Mutating a nanobody against PurS

The target is phosphoribosylformylglycinamidine synthase subunit PurS from a Saprospiraceae bacterium.

Target sequence: MKQFLASIDIMPHKELLDPQGKTVARNMDHMDLHGISDVRVGKHIEVKFEAADEKSADKIIHDACQKLLTNVITETYTFQITSA

Starting nanobody, numbered sequentially rather than by an antibody scheme: QVQLQESGGGLVQAGGSLRLSCAASGRSSKIKQMGWFRKAPGKEREFVAAINIFTDSTYYADSVKGRFAFSRDNAKNTVYLQMNSLKPEDTAVYYCVASERRSNDPGDPNLFDYWGQGTQVTVSS

Modelled complex:
Amino acid sequence: MKQFLASIDIMPHKELLDPQGKTVARNMDHMDLHGISDVRVGKHIEVKFEAADEKSADKIIHDACQKLLTNVITETYTFQITSA
Amino acid sequence: QVQLQESGGGLVQAGGSLRLSCAASGRSSKIKQMGWFRKAPGKEREFVAAINIFTDSTYYADSVKGRFAFSRDNAKNTVYLQMNSLKPEDTAVYYCVASERRSNDPGDPNLFDYWGQGTQVTVSS
């Protein structure tokens, strides 16, 4: 078994409403930050884990994103895996 | 450092076919996705196709679906784009792209850290 680190970025689909981003954008005018046309807010998740090889490591993280870490209907994910 | 070298571009009449190739060299063993983008004069870069290296899942832009086919040579770190039924609207510089990351939305140009120099495809009417 080899040790891996996954770095996962999760963002709302560009076509979908992002309520958290809208709230941040609305509050920027209150902070005297003008000229902001859009704000989008996502998540960064780091996962330390074991797998037999890079192919099995990719499958583990893909499955975790599909099953738990994201809502694939409303979000996109991008990940990179490195040896720990 | 990954270097990408495209080939196979050229001039072809509408309805014709071309096959683009892209060879990856350097530290290419870490590449998880490869693909193609194109840039026509006066237009922004447009996603064409991508492939996940581990699963061989392919993704195509709607404008090329059914006409273009992505394949690769596992032994050589080389990908191919078979372009059939070419239209004048397909005229563009085609860029091979690669990423060490995997995404369920490969149409975002910011996913790709490595870009080739581009190869011109011109489709005459």
């Amino acid at each position: 078994m080899k040790q891996f680190l996954a770095s996962i970025d999760i963002m709302p689909h560009k076509e979908l409403l992002d309520p958290q981003g809208k709230t941040v954008a609305r509050n920027m005018d209150h902070m005297d930050l003008h000229g902001i046309s859009d704000v989008r807010v996502g998540k960064h998740i780091e996962v330390k884990f074991e797998a037999a090889d890079e192919k099995s490591a990719d499958k583990i993280i893909h499955d975790a994103c599909q099953k738990l870490l994201t809502n694939v209907i409303t979000e996109t994910y991008t990940f990179q895996i490195t040896s720990a | 450092q990954v270097q990408l070298q495209e080939s196979g571009g050229g001039l072809v009449q509408a309805g014709g076919s071309l096959r683009l190739s892209c060879a990856a060299s350097g530290r290419s063993s870490k590449i998880k996705q490869m693909g193609w983008f194109r840039k026509a004069p006066g237009k922004e870069r447009e996603f064409v196709a991508a492939i996940n290296i581990f699963t061989d899942s392919t993704y195509y832009a709607d404008s090329v679906k059914g006409r273009f086919a992505f394949s690769r040579d596992n032994a050589k770190n080389t990908v191919y784009l078979q372009m059939n039924s070419l239209k004048p609207e397909d005229t563009a510089v085609y860029y091979c792209v690669a990423s060490e990351r995997r995404s369920n939305d490969p149409g975002d140009p910011n996913l790709f850290d490595y870009w080739g120099q581009g190869t011109q495809v011109t489709v005459s009417s």

All structures and binding effects here are computed predictions, not measurements.

1. Is the candidate with Lys32→Asn, Phe54→His and Arg101→Thr an improvement or a regression from the starting nanobody? Prediction: A regression. Originally, binder Lys32 grazes target Glu54 and Asp58, Phe54 rests on the same helix, and Arg101 lies against target strand residues Thr78, Phe79 and Gln80. The candidate has no reliable bound model to show which change matters. The starting nanobody remains the working design.

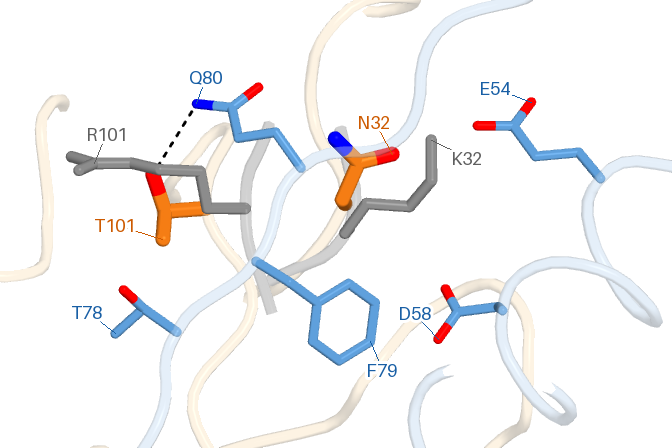
Arg101→Thr and Lys32→Asn near target Glu54, Asp58 and Thr78 to Gln80, with old side chains gray, new ones orange and target residues blue. These views use one predicted model apiece and draw its polar contacts as dashes; the text goes by what most predictions agree on, which may be fewer bonds.

2. Does Arg101→Lys enhance binding? Prediction: No, binding is about the same. Lysine keeps the positive charge and the packing against target Thr78 and Gln80, so the lost contact with Phe79 seems dispensable. The mutation is not kept.

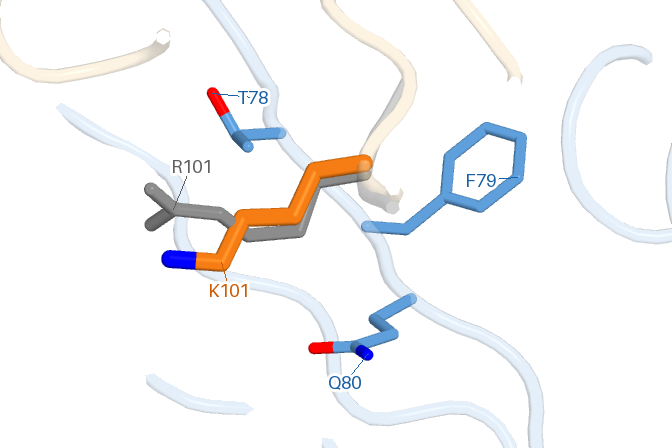
Arg101→Lys beside target Thr78, Phe79 and Gln80.

3. Would Phe54→His, Arg102→Leu and Leu111→Tyr be a step backward? Prediction: Yes, binding worsens greatly, and no dependable pose emerges. Binder Arg102 forms a salt bridge with target Asp58 and a hydrogen bond to His62, which leucine's side chain cannot make. That is a plausible cause, but binder Phe54 and Leu111, which skims target Thr78, change too.

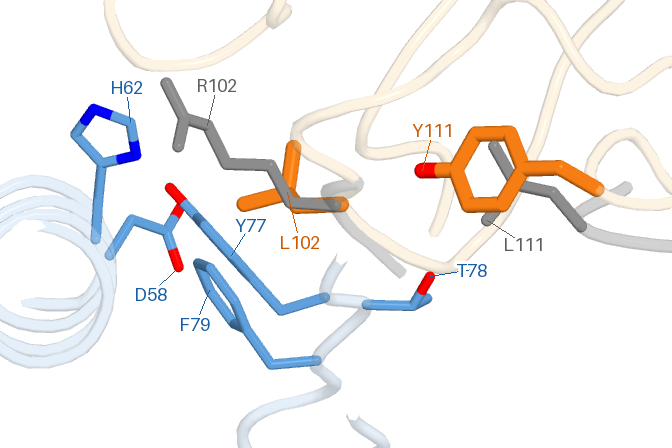
Arg102→Leu and Leu111→Tyr with target Asp58, His62 and Tyr77 to Phe79.

4. Does Asn104→Gln disrupt association with the target? Prediction: Yes, severely. Binder Asn104 sits against target Thr76 and Tyr77 and hydrogen-bonds to the Tyr77 backbone through its own backbone and side chain. The candidate cannot be placed with confidence, perhaps because glutamine's extra methylene pushes the amide out of position.

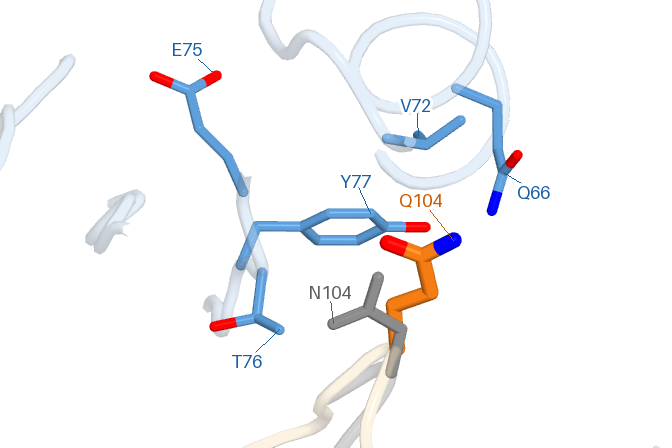
Asn104→Gln near target Val72, Glu75, Thr76 and Tyr77.

5. What is the expected effect of Ser103→Lys on binding? Prediction: It diminishes binding sharply. In the binder's CDR3 loop, Ser103 nestles against target Thr78 and hydrogen-bonds to it and to the Tyr77 backbone. Lysine yields no convincing complex, and is probably too long for these close contacts.

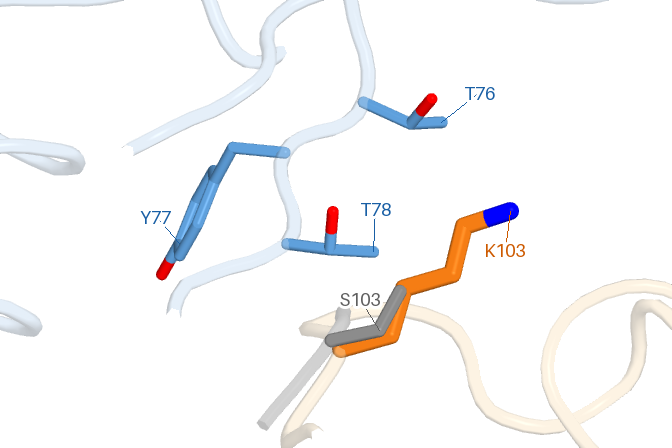
Ser103→Lys beside target Thr76, Tyr77 and Thr78.

6. What does Glu100→Lys do to affinity? Prediction: It leaves affinity about the same. A hydrogen bond to target Gln80 fades to a glancing contact, while target Glu54 gains a salt bridge with binder Lys32 and loses its packing with binder Phe54. These effects may cancel, and the working design stays as it is.

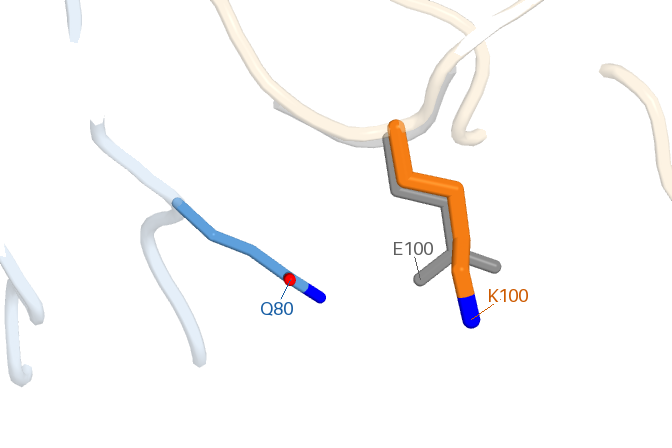
Glu100→Lys beside target Gln80.

7. Is combining Lys32→Arg, Glu100→Lys and Arg101→Lys an improvement or a regression? Prediction: An improvement, and this becomes the working design. Where Lys32 in CDR1 only brushes the target, arginine forms salt bridges with target Glu54 and Asp58, packs against Ile81 and hydrogen-bonds to its backbone. Binder Lys100 makes only faint contacts, and Lys101 retains packing with target Thr78. Each of those lysines is neutral alone, which points to arginine's broad guanidinium group, although Lys32→Arg is not tested separately.

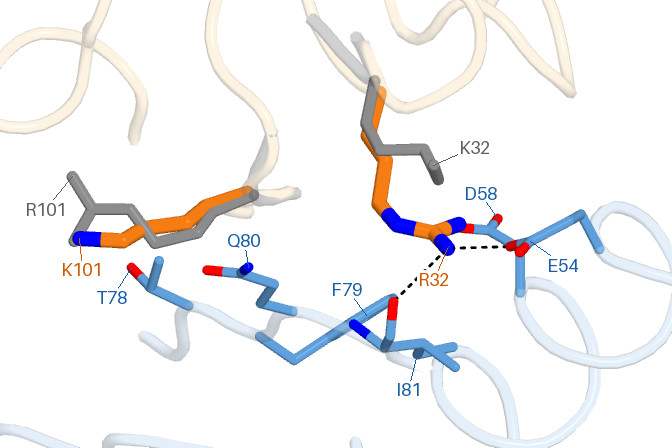
Arg101→Lys and Lys32→Arg with target Glu54, Asp58 and Thr78 to Ile81.

8. Do Arg32→Tyr and Arg102→Tyr enhance binding? Prediction: No, they reduce it. Tyr32 hydrogen-bonds to target Asp58 and the Ile81 backbone, and binder Tyr102 keeps the backbone pairing with target Phe79, but the arginines' salt bridges vanish. Binder Lys30 gains one with target Asp58, apparently too little compensation on this acidic patch.

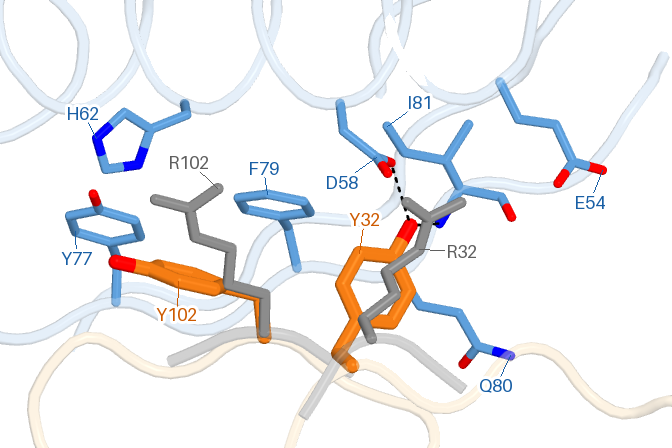
Arg102→Tyr and Arg32→Tyr among target Glu54, Asp58, His62, Phe79 and Ile81.

9. Would Ser103→Leu be a step backward? Prediction: Yes, a large one, with no trustworthy bound arrangement. Leucine adds bulk and lacks the hydroxyl that bonds to target Tyr77 and Thr78. Since it is uncharged, lysine's charge is unlikely to be the whole problem at this position.

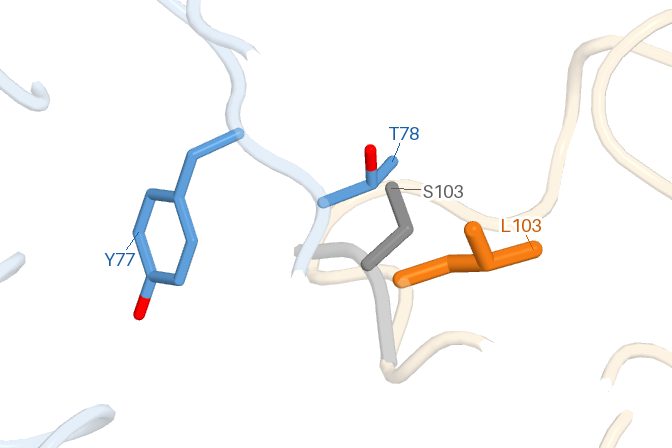
Ser103→Leu beside target Tyr77 and Thr78.

10. Do Ser28→Thr and Ile31→Leu disrupt association? Prediction: No, they promote it, and both join the working design. Neither CDR1 position contacts the target steadily, before or after. Binder Lys101 and Arg102 gain packing with target Gln80 and Asp58, respectively, while binder Arg32 loses its hold on target Ile81 and its salt bridge with Asp58. These contacts do not explain the gain.

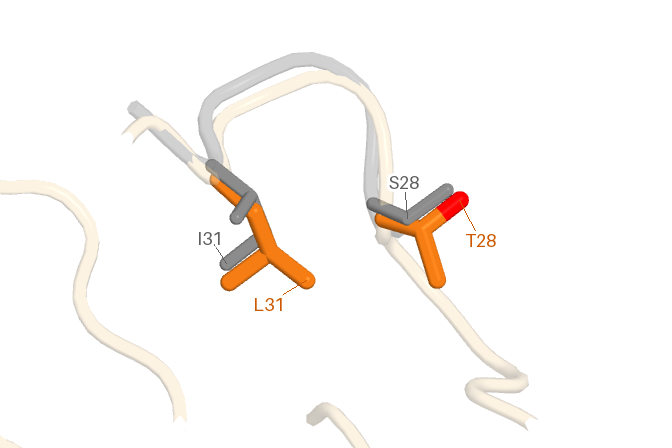
Ser28→Thr and Ile31→Leu, with no target residue near enough to draw.

11. What effect on binding is expected from Ser103→Gln with Asn104→Asp? Prediction: A large decrease. Asp104 preserves asparagine's contacts, whereas Gln103 touches target Thr78 without serine's hydrogen bonds, and binder Asp105 leaves target Thr76. This suggests position 103 as the cause, though a cost from the new negative charge cannot be excluded.

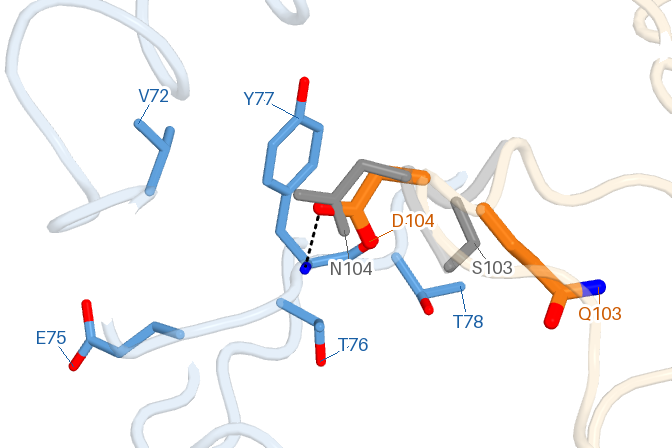
Asn104→Asp and Ser103→Gln near target Val72 and Glu75 to Thr78.

12. What do Ser103→Val, Asn104→Ile and Asp105→Thr do to affinity? Prediction: They reduce it greatly, leaving no credible pose. The original polar segment follows the target strand from Thr76 to Thr78. Valine and isoleucine cannot supply its side-chain hydrogen bonds, a likely cost, but the individual effects are not separable.

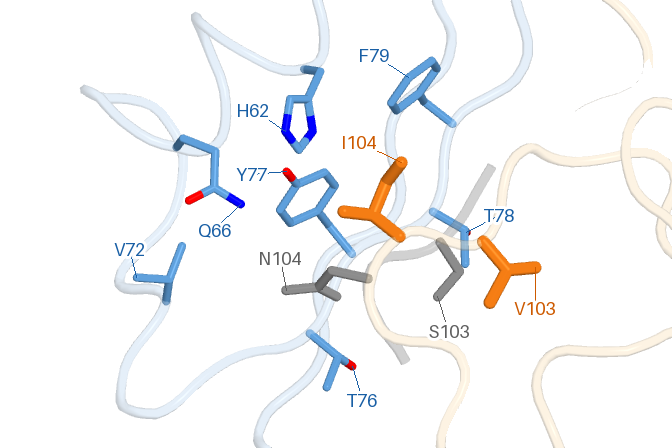
Asn104→Ile and Ser103→Val near target Thr76 to Phe79.

13. Is the candidate with Phe54→Leu, Lys100→Arg and Asp108→Glu an improvement or a regression? Prediction: A regression. Phe54 in CDR2 covers target Glu54, Lys55 and Asp58, while leucine reaches only Asp58. Binder position 100 still just grazes target Gln80, and binder Glu108 turns a faint contact with target Lys14 into a salt bridge. Lost packing, including that of binder Asn104 against target Thr76, may outweigh this bridge.

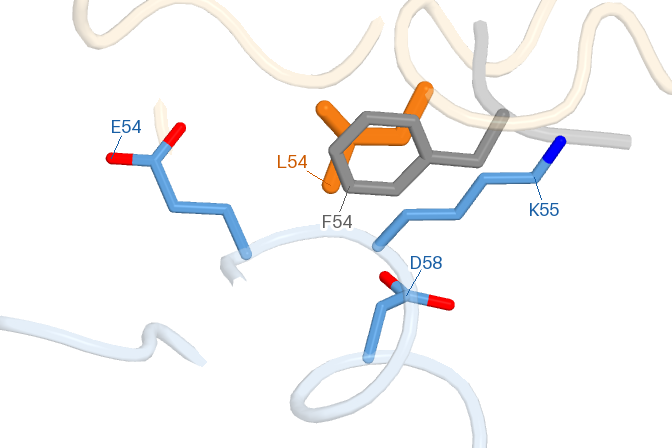
Phe54→Leu beside target Glu54, Lys55 and Asp58.

14. Does Ser103→Arg enhance binding? Prediction: No, it reduces binding drastically, and the binder's placement becomes uncertain. Arginine donates hydrogen bonds readily, but probably too far from its backbone to replace serine's bonds to target Tyr77 and Thr78.

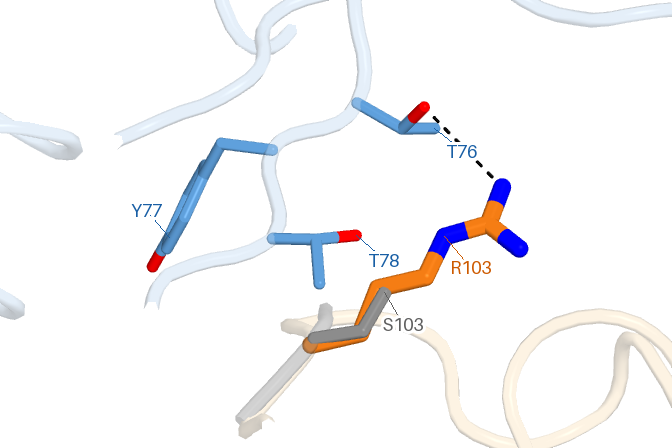
Ser103→Arg beside target Thr76, Tyr77 and Thr78.

15. Would Asn52→Ala be a step backward? Prediction: No, a step forward, and it enters the working design. Neither side chain at this CDR2 position holds a lasting target contact. Binder Arg32 regains its salt bridge with target Asp58 and its contacts with Ile81, while the packing gained in candidate 10 disappears. The benefit seems indirect, perhaps because a smaller residue lets the loops settle differently.

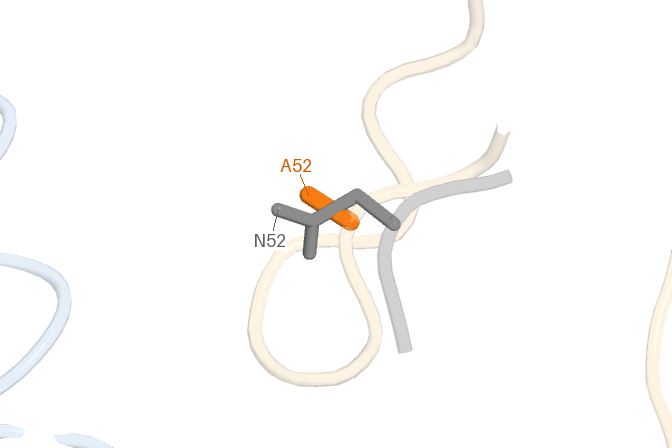
Asn52→Ala, with no target residue near enough to draw.

16. Do Phe54→Arg and Leu111→Phe disrupt association? Prediction: Yes, severely. Arg54 forms a salt bridge with target Glu54 but gives up packing against Lys55, and binder Phe111 sits more fully on target Thr78. Meanwhile, binder Ser103 loses its hydrogen bond to that threonine, and binder Arg32 loses its bridge to target Asp58 and packing with Ile81. The new contacts may displace more valuable ones.

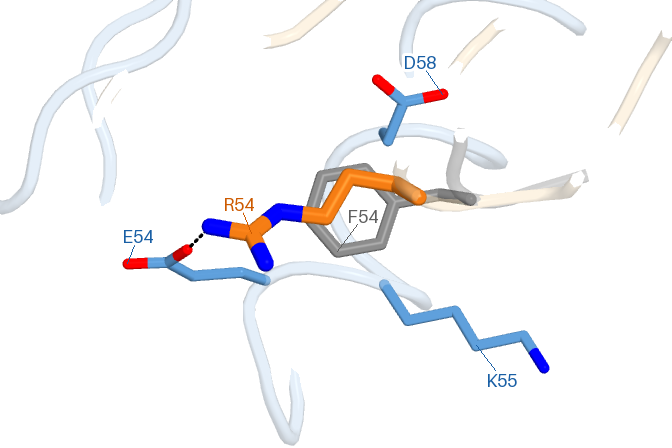
Phe54→Arg beside target Glu54, Lys55 and Asp58.

17. What is the expected effect of Ser103→Tyr? Prediction: Much weaker binding. Tyrosine still lies against target Thr78, but serine's hydrogen bonds are gone, and binder Lys101 shifts from target Thr78 to Phe79. A hydroxyl at the far end of a ring appears to be no substitute for one near the backbone.

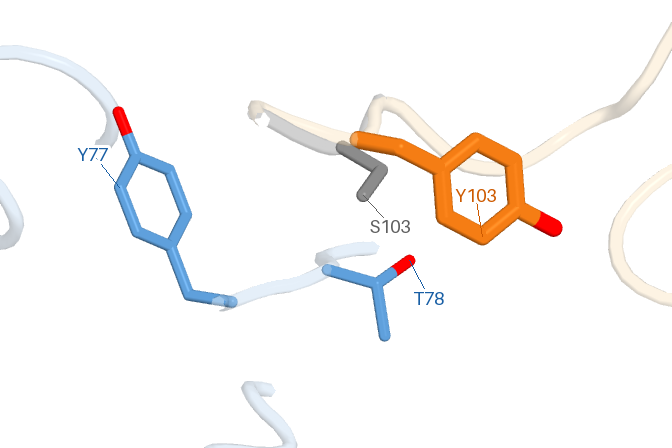
Ser103→Tyr beside target Tyr77 and Thr78.

18. What do Phe54→Val, Ser103→Ile and Asp108→Gly do to affinity? Prediction: They lower it greatly. Val54 no longer reaches target Asp58, binder Ile103 meets target Thr78 without hydrogen bonds, and binder position 108 still only brushes target Lys14. Binder Arg32 also loses its bonds to target Asp58 and Ile81. New contacts, including a salt bridge from binder Lys101 to target Asp9, apparently cannot offset the combined losses.

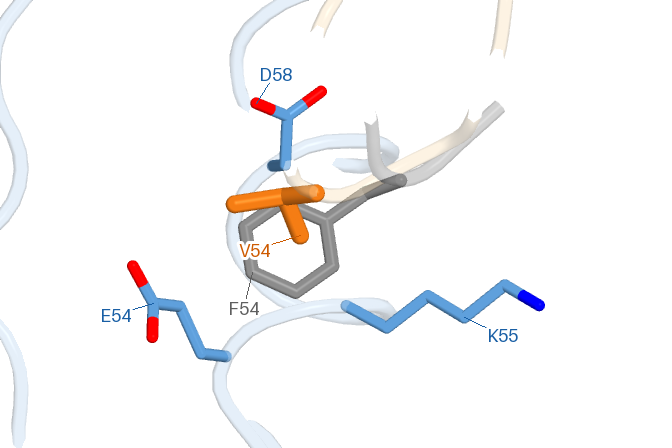
Phe54→Val beside target Glu54, Lys55 and Asp58.

The best design is candidate 15, which carries Ser28→Thr, Ile31→Leu, Lys32→Arg, Asn52→Ala, Glu100→Lys and Arg101→Lys. It is predicted to bind far better than the start, with a confidently modeled interface.

Final sequence: QVQLQESGGGLVQAGGSLRLSCAASGRTSKLRQMGWFRKAPGKEREFVAAIAIFTDSTYYADSVKGRFAFSRDNAKNTVYLQMNSLKPEDTAVYYCVASKKRSNDPGDPNLFDYWGQGTQVTVSS

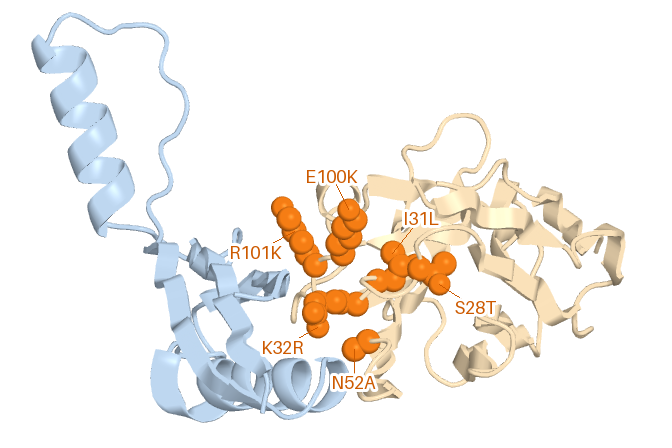
The final complex, with the target pale blue, the binder pale orange and side chains that differ from the start as orange spheres.

The predictions favor a binder whose residues 101 to 105 run along the target strand, with Arg102 and Asn104 pairing backbone to backbone with target Phe79 and Tyr77. They prefer short polar side chains at Ser103 and Asn104, while position 101 accepts arginine or lysine. At the target helix, they favor binder Arg32 and Arg102, joined by Lys30, against the acidic patch of target Glu54 and Asp58, with the aromatic ring of binder Phe54 packed alongside. Away from direct contact, they favor binder Ala52 and the pair Thr28 and Leu31.

The models argue most consistently against enlarging binder Ser103, and also against lengthening Asn104. Replacing Phe54 or the interface arginines looks unfavorable too, though that evidence comes only from combined mutations. Avoid adding a salt bridge at the expense of the existing helix packing and strand hydrogen bonds.